The target is a bacterial protein of the ketopantoate reductase family.

Target sequence: MVNVGINQTSAILRAPYNVFQSVPSSYEWAEATMREVVALSQKIGANLTEEDVASFRPILHNMSPNGKTSMLQDVEAGRKTEVEYLAGTVIELGKKYGVSTPINEQLYKIIRIMEDMKTH

Starting nanobody, numbered sequentially along the chain: QVQLVESGGGSVQAGGSLRLSCAASGYTRYIAAMAWFRQAPGKGDERVAVIYPLLGLTNYADSVKGRFTISQDNAKNTVYLQMNSLKPEDTALYYCASANRPNLRDDFDNWGQGTQVTVSS

This is the structural model for those sequences.
């Protein structure tokens, strides 16, 4: 769940952790992305909650400000990212269980465009 | 490619417990789903449990819900199936599978060879 929200948002923003620590709308976007996984969990029977989303805030606050997610590092290096295994998996499960995943769909498109731009 | 090796099968009396392991090796960074399947003699395959490692989500067949638990070891690329309150009808060849991405039909890309579980009354 956290990787779905933080890694993908950091990749499209090219943002180290300090952006999430200092720019509220960046973290609000990441949380909105995580909430699609929460909704999916309710259909699957895994029972994630809003409390699980909120539990990462203190952890993020203690992360190294100049640190980068693995997905941001892949983007910067021109490597294939884990988007298929993050947003891609969320989208496919959303289709299977009838859960709307519009934020992950946008993240998937943007990250795939970024990957394809580096190969052209 | 991903290679899957199961272990932990054996014989146990009804009401007993076993823990199966599925060790994944090779290109394991991009596993979207791992599952345990079973095949009883003369029956089709049943997906017993599935885990989505990067999402932290699990799902179970109704026949095992509350008795079996799928879990993962973050450091070892290993998925476990803890089987409690075993019944004779749980007797089957148990095997694991992995998928690079989930699909609508639950097609899996890689399959283990399986480990036998026998539950006697």
């Amino acid at each position: 769940m956290v990787n779905v929200g933080i890694n993908q948002t950091s990749a499209i923003l090219r943002a180290p952790y300090n952006v999430f620590q200092s720019v509220p709308s960046s973290y609000e976007w990441a949380e909105a992305t995580m909430r699609e996984v929460v909704a999916l969990s309710q259909k699957i029977g895994a029972n994630l909650t809003e409390e699980d989303v909120a539990s990462f805030r203190p952890i993020l606050h203690n992360m190294s400000p100049n640190g980068k997610t693995s997905m941001l590092q892949d983007v910067e290096a021109g490597r294939k990212t884990e988007v298929e295994y993050l947003a891609g998996t969320v989208i496919e499960l959303g289709k299977k269980y009838g859960v709307s995943t519009p934020i992950n769909e946008q993240l998937y498109k943007i990250i795939r465009i970024m990957e394809d731009m580096k190969t052209h | 490619q991903v290679q899957l090796v199961e272990s932990g099968g054996g014989s146990v009396q009804a009401g007993g417990s076993l823990r199966l392991s599925c060790a994944a090796s090779g290109y394991t960074r991009y596993i979207a789903a791992m599952a345990w399947f079973r095949q009883a003699p003369g029956k089709g395959d049943e997906r017993v449990a599935v885990i989505y490692p990067l999402l932290g989500l699990t799902n179970y067949a109704d026949s095992v819900k509350g008795r079996f638990t799928i879990s993962q070891d973050n450091a070892k690329n290993t998925v476990y199936l803890q089987m409690n309150s075993l019944k004779p009808e749980d007797t089957a060849l148990y095997y694991c599978a992995s998928a690079n991405r989930p699909n609508l039909r639950d097609d899996f890309d890689n399959w283990g060879q399986g480990t036998q579980v026998t539950v006697s009354s």

All structures and changes in binding described here come from prediction, not from measurement.

Trial 1 puts aspartate in place of the binder's Gly56 in CDR2 and glycine in place of Arg105 in CDR3. Neither original residue has a steady contact with the target. Predicted affinity rises, and the double mutant becomes the current lead. Asp56 just grazes the target's Met1, while Gly105 makes no lasting contact. The contacts explain little, and neither mutation can be credited alone.

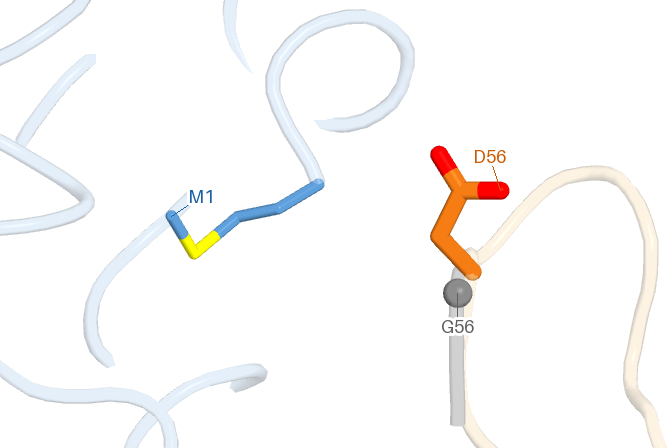
Aspartate in place of Gly56 near the target's Met1, with old side chains gray, new ones orange and target residues blue. Each close-up shows one of several predicted models, with close polar atoms joined by dashes; the text follows the consensus of the predictions, so the two can differ.

Trial 2 combines glutamate in place of Tyr30 with phenylalanine in place of Asn100. Tyr30, in CDR1, rests against the target's Glu82 and Tyr85, and Asn100, in CDR3, has a backbone hydrogen bond to that same tyrosine. Predicted affinity falls sharply. The model finds no reliable placement for this variant. Glu30 may be repelled by the target's Glu82, or Phe100 may be too bulky; the trial cannot separate the two.

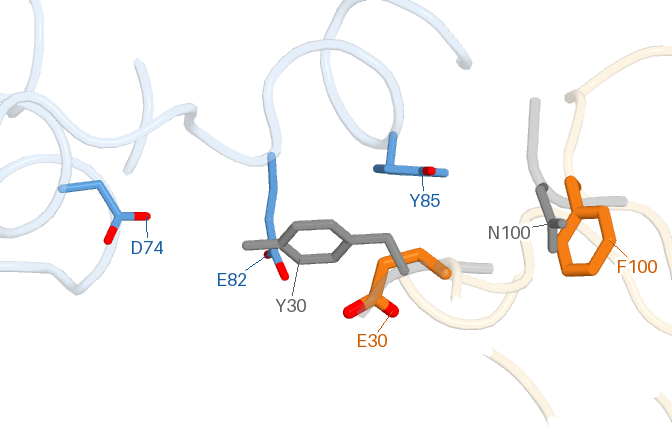
Glutamate in place of Tyr30 and phenylalanine in place of Asn100, with the target's Asp74, Glu82 and Tyr85.

Trial 3 tests lysine in place of Tyr52, a CDR2 residue lying against the target's Leu93. The result is a large fall in predicted affinity. No dependable binding mode emerges, probably because a flexible, charged side chain is a poor substitute for an aromatic ring on a hydrophobic surface.

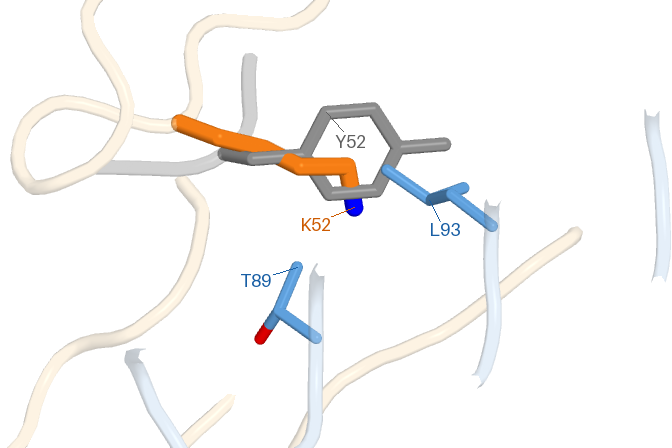
Lysine in place of Tyr52, with the target's Thr89 and Leu93.

Trial 4 returns to the binder's Asn100, whose backbone bonds to the target's Tyr85, with alanine as the only mutation. Predicted affinity falls. Ala100 keeps the hydrogen bond, so the contacts do not account for the loss. The asparagine side chain may help shape CDR3.

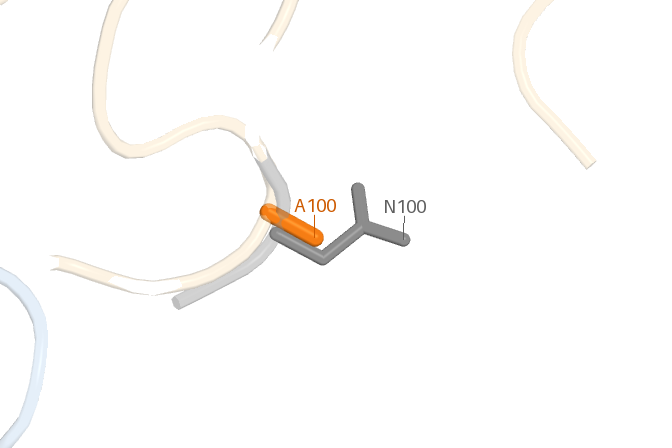
Alanine in place of Asn100, with no target residue close enough to draw.

In trial 5, tyrosine goes in place of Leu57, the CDR2 residue nestled among the target's Val37, Leu40, Ser41 and Leu48. Predicted affinity falls steeply. The variant cannot be positioned with confidence, which suggests that this largely hydrophobic pocket cannot accommodate a long, rigid ring with a hydroxyl tip.

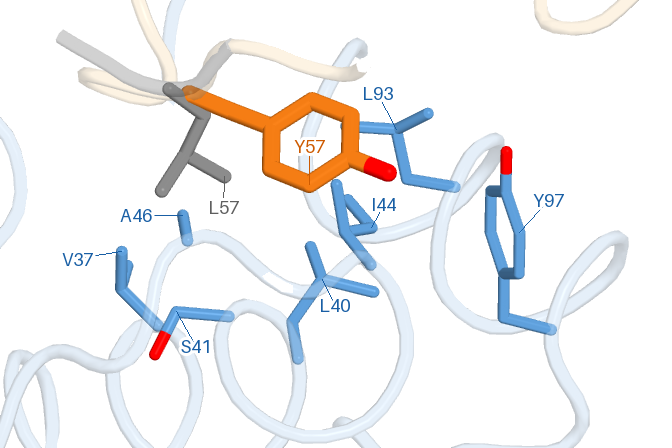
Tyrosine in place of Leu57, laid onto the earlier design's pose, with target residues including Val37, Leu40, Ser41 and Ile44.

Trial 6 places valine in place of Leu104 in CDR3, where the leucine leans on the target's Glu92. Predicted affinity rises, so Val104 joins Asp56 and Gly105 in the current lead. The valine has no steady target contact, leaving the gain without a direct explanation. A greasy side chain against a glutamate may have offered little, and a shorter one could let the loop settle better.

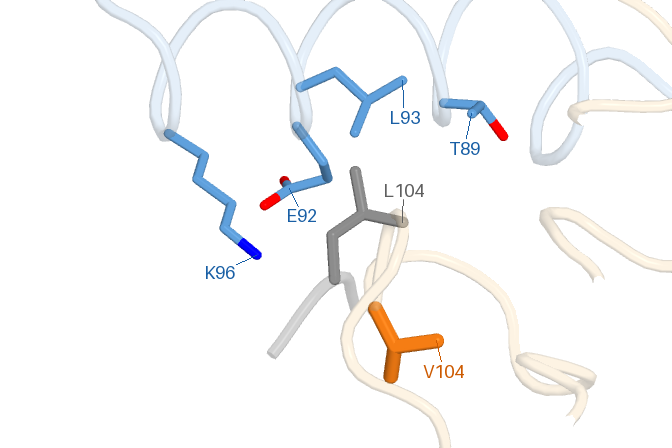
Valine in place of Leu104, with the target's Thr89, Glu92, Leu93 and Lys96.

Trial 7 tries proline in place of Leu54, which sits in CDR2 and touches the target's Tyr85 and Leu86. Predicted affinity is essentially unchanged, and the current lead keeps its leucine. Pro54 still meets Tyr85 but not Leu86, and the binder's Leu57 loses touch with the target's Ile44. A compact nonpolar ring seems to be enough at position 54.

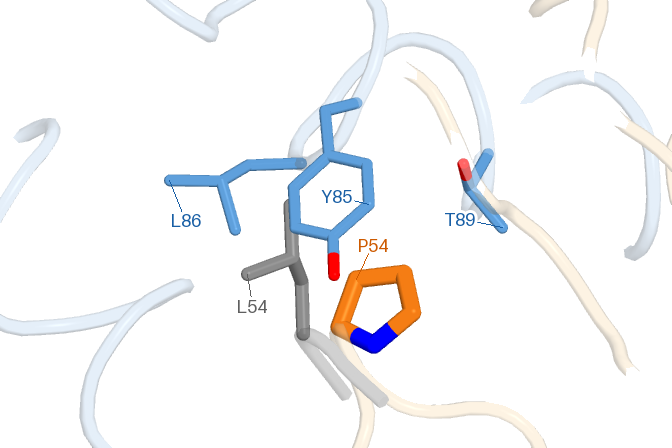
Proline in place of Leu54, with the target's Tyr85, Leu86 and Thr89.

Trial 8 pairs tryptophan in place of Tyr30 with leucine in place of Asp107. The tyrosine contacts the target's Glu82 and Tyr85, while the CDR3 aspartate forms a salt bridge with the target's Lys96. Predicted affinity falls. Trp30 keeps the tyrosine's partners and adds Thr81, but Leu107 has no stable contact. The binder's framework Arg47 now lies near the like-charged Lys96, and its Leu57 slips away from the target's Ile44 and Leu48. Poorer charge pairing is a plausible cause, though neither mutation is tested alone.

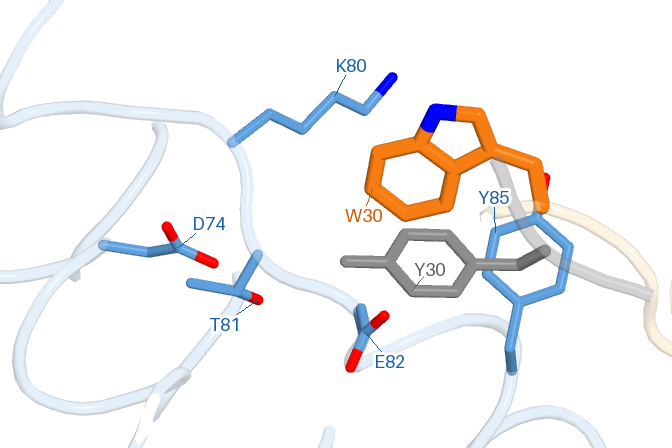
Tryptophan in place of Tyr30, with the target's Asp74, Lys80, Thr81, Glu82 and Tyr85.

Trial 9 introduces isoleucine in place of Ala32, a small CDR1 residue against the target's Tyr85. Predicted affinity falls by a wide margin. Ile32 reaches Thr89 as well as Tyr85, but other binder residues are disturbed. Tyr30 leaves the target's Glu82, Asn100 loses its hydrogen bond to Tyr85, and Pro102 trades the target's Glu84 for Glu92. The added bulk probably pushes the surrounding loops out of position.

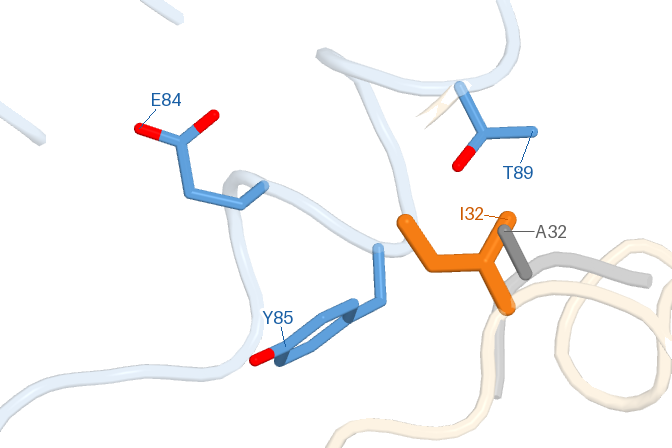
Isoleucine in place of Ala32, with the target's Glu84, Tyr85 and Thr89.

Trial 10 sets glycine in place of Leu55 in CDR2. The leucine side chain covers the target's Thr89 and Val90, and its backbone hydrogen-bonds to that of the target's Met1. A large fall in predicted affinity follows. No convincing complex is found. Glycine could in principle keep the backbone bond, so lost hydrophobic packing and a looser loop are the likelier causes.

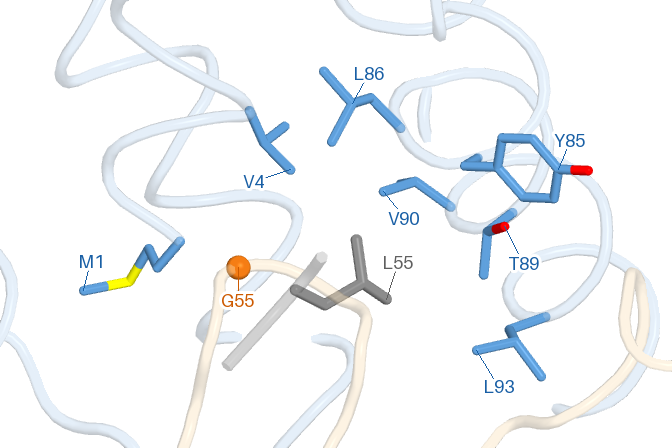
Glycine in place of Leu55, with target residues including Met1, Thr89 and Val90.

Trial 11 uses isoleucine in place of Leu57, which in the current lead touches the target's Val37, Ser41, Ile44 and Leu48. Predicted affinity rises, and Ile57 is carried forward. It exchanges Leu48 for Leu40 and keeps the other partners. Nearby, the binder's Leu54 gains a backbone hydrogen bond with the target's Met1, and Asp56 and Thr58 gain backbone bonds to the target's Asn47. In CDR3, Asn100 loses its bond to the target's Tyr85, and Pro102 leaves Glu84 and Tyr85. The different branching appears to seat CDR2 well enough to outweigh those losses.

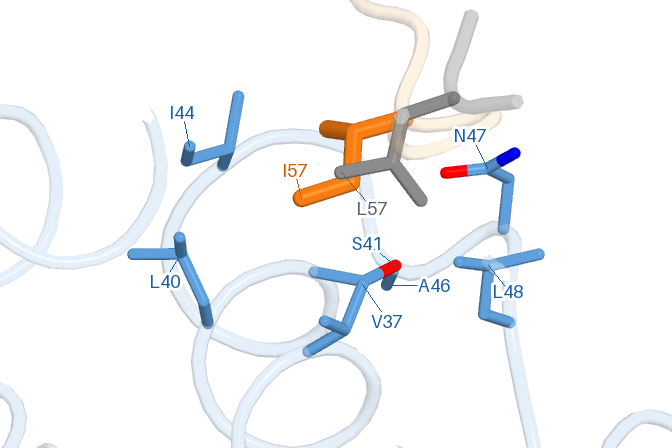
Isoleucine in place of Leu57, with target residues including Val37, Leu40, Ser41, Ile44 and Leu48.

Trial 12 puts alanine in place of Ile57, which is held by the target's Val37, Leu40, Ser41 and Ile44. Here predicted affinity falls heavily. The model settles on no trustworthy arrangement, presumably because a methyl group leaves the pocket mostly empty.

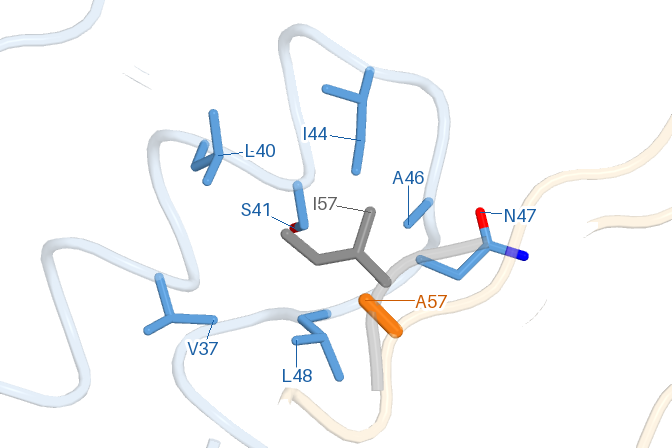
Alanine in place of Ile57, with target residues including Val37, Leu40, Ser41 and Ile44.

Trial 13 brings together proline in place of Leu54 and arginine in place of Ile57. Leu54 contacts the target's Tyr85 and Leu86 and bonds to the Met1 backbone, while Ile57 fills the pocket between the target's Val37 and Ile44. Predicted affinity falls far below that of the current lead. The binding mode is left undefined. Since proline was tolerated in trial 7, suspicion rests on arginine, a long, charged residue at a mostly nonpolar site.

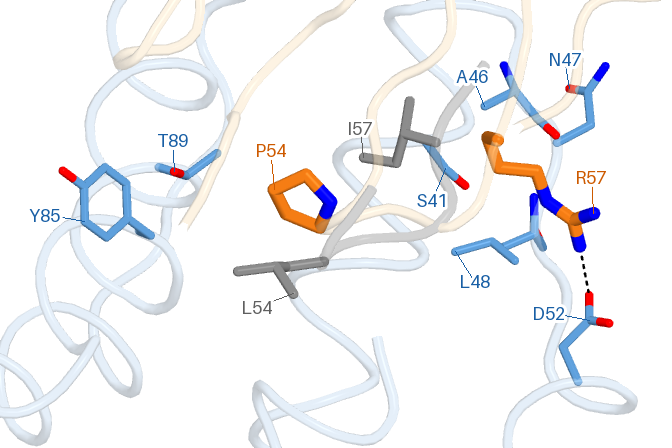
Proline in place of Leu54 and arginine in place of Ile57, with target residues including Ser41, Leu48, Tyr85 and Thr89.

Trial 14 tests proline in place of Leu54 alone, now alongside Ile57. The leucine's target partners are again Met1, Tyr85 and Leu86. Predicted affinity holds about level, and the mutation is not kept. Pro54 retains the backbone bond and Tyr85, swapping Leu86 for Thr89. The binder's Tyr52 and Leu55 pick up the target's Ile44 and Val37 respectively, and Pro102 gains a backbone bond to the target's Lys96, all without net benefit. This points more firmly to arginine as the problem in trial 13.

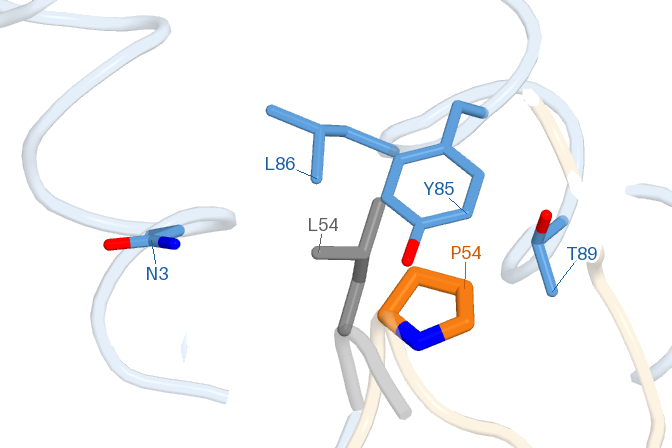
Proline in place of Leu54, with the target's Asn3, Tyr85, Leu86 and Thr89.

Trial 15 has glutamine in place of Ile31, a CDR1 residue that only brushes the target's Tyr85. Predicted affinity stays much the same, as does the current lead. Gln31 is equally peripheral, which probably explains why a polar side chain makes so little difference.

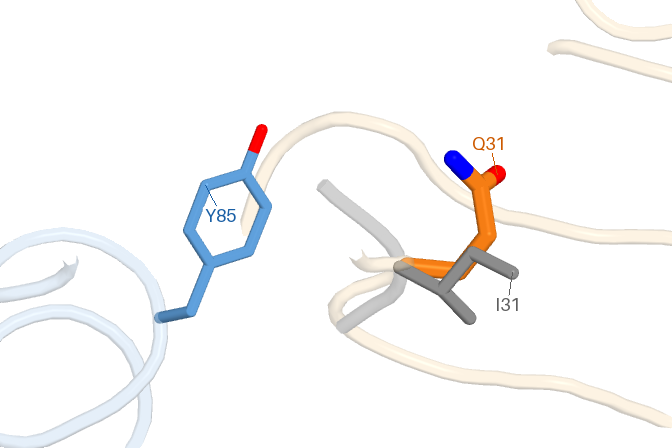
Glutamine in place of Ile31, with the target's Tyr85.

The best design overall comes from trial 11 and carries Asp56, Ile57, Val104 and Gly105. Its predicted affinity is far above that of the starting nanobody, although its modelled interface is only moderately certain.

Final sequence: QVQLVESGGGSVQAGGSLRLSCAASGYTRYIAAMAWFRQAPGKGDERVAVIYPLLDITNYADSVKGRFTISQDNAKNTVYLQMNSLKPEDTALYYCASANRPNVGDDFDNWGQGTQVTVSS

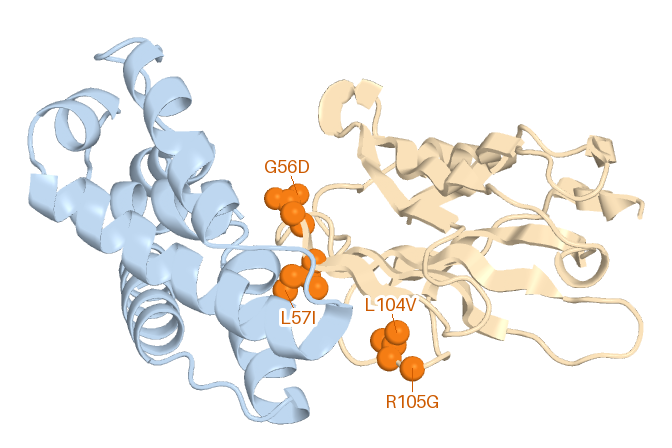
The whole final complex, with the target pale blue, the binder pale orange and side chains that differ from the start as orange spheres.

The predictions favor a binder that grips this target's hydrophobic helical surface mainly through CDR2. Position 57 wants a medium-sized aliphatic side chain for the target's Val37, Leu40, Ser41 and Ile44. Isoleucine does best, while alanine, tyrosine and probably arginine fit badly. The binder's Leu55 is worth keeping against the target's Thr89 and Val90, as is Tyr52 against Leu93. Position 54 accepts leucine or proline beside the target's Tyr85, and the loop's hydrogen bonds to the target's Met1 and Asn47 appear to support this packing.

Outside CDR2, the predictions favor a small residue at binder position 32, asparagine over alanine at 100 and valine over leucine at 104, while position 31 tolerates glutamine. Tyr30 on the target's Tyr85 is best left alone, though it was only mutated in combination. The binder's Arg29 pairs with the target's Asp74 and Glu82, and Pro102 and Asn103 contact the helix bearing Glu92 and Lys96, but none of these binder positions was varied. The changes to avoid are those that empty the hydrophobic contacts, put charge into them, or add bulk at positions 32 and 57.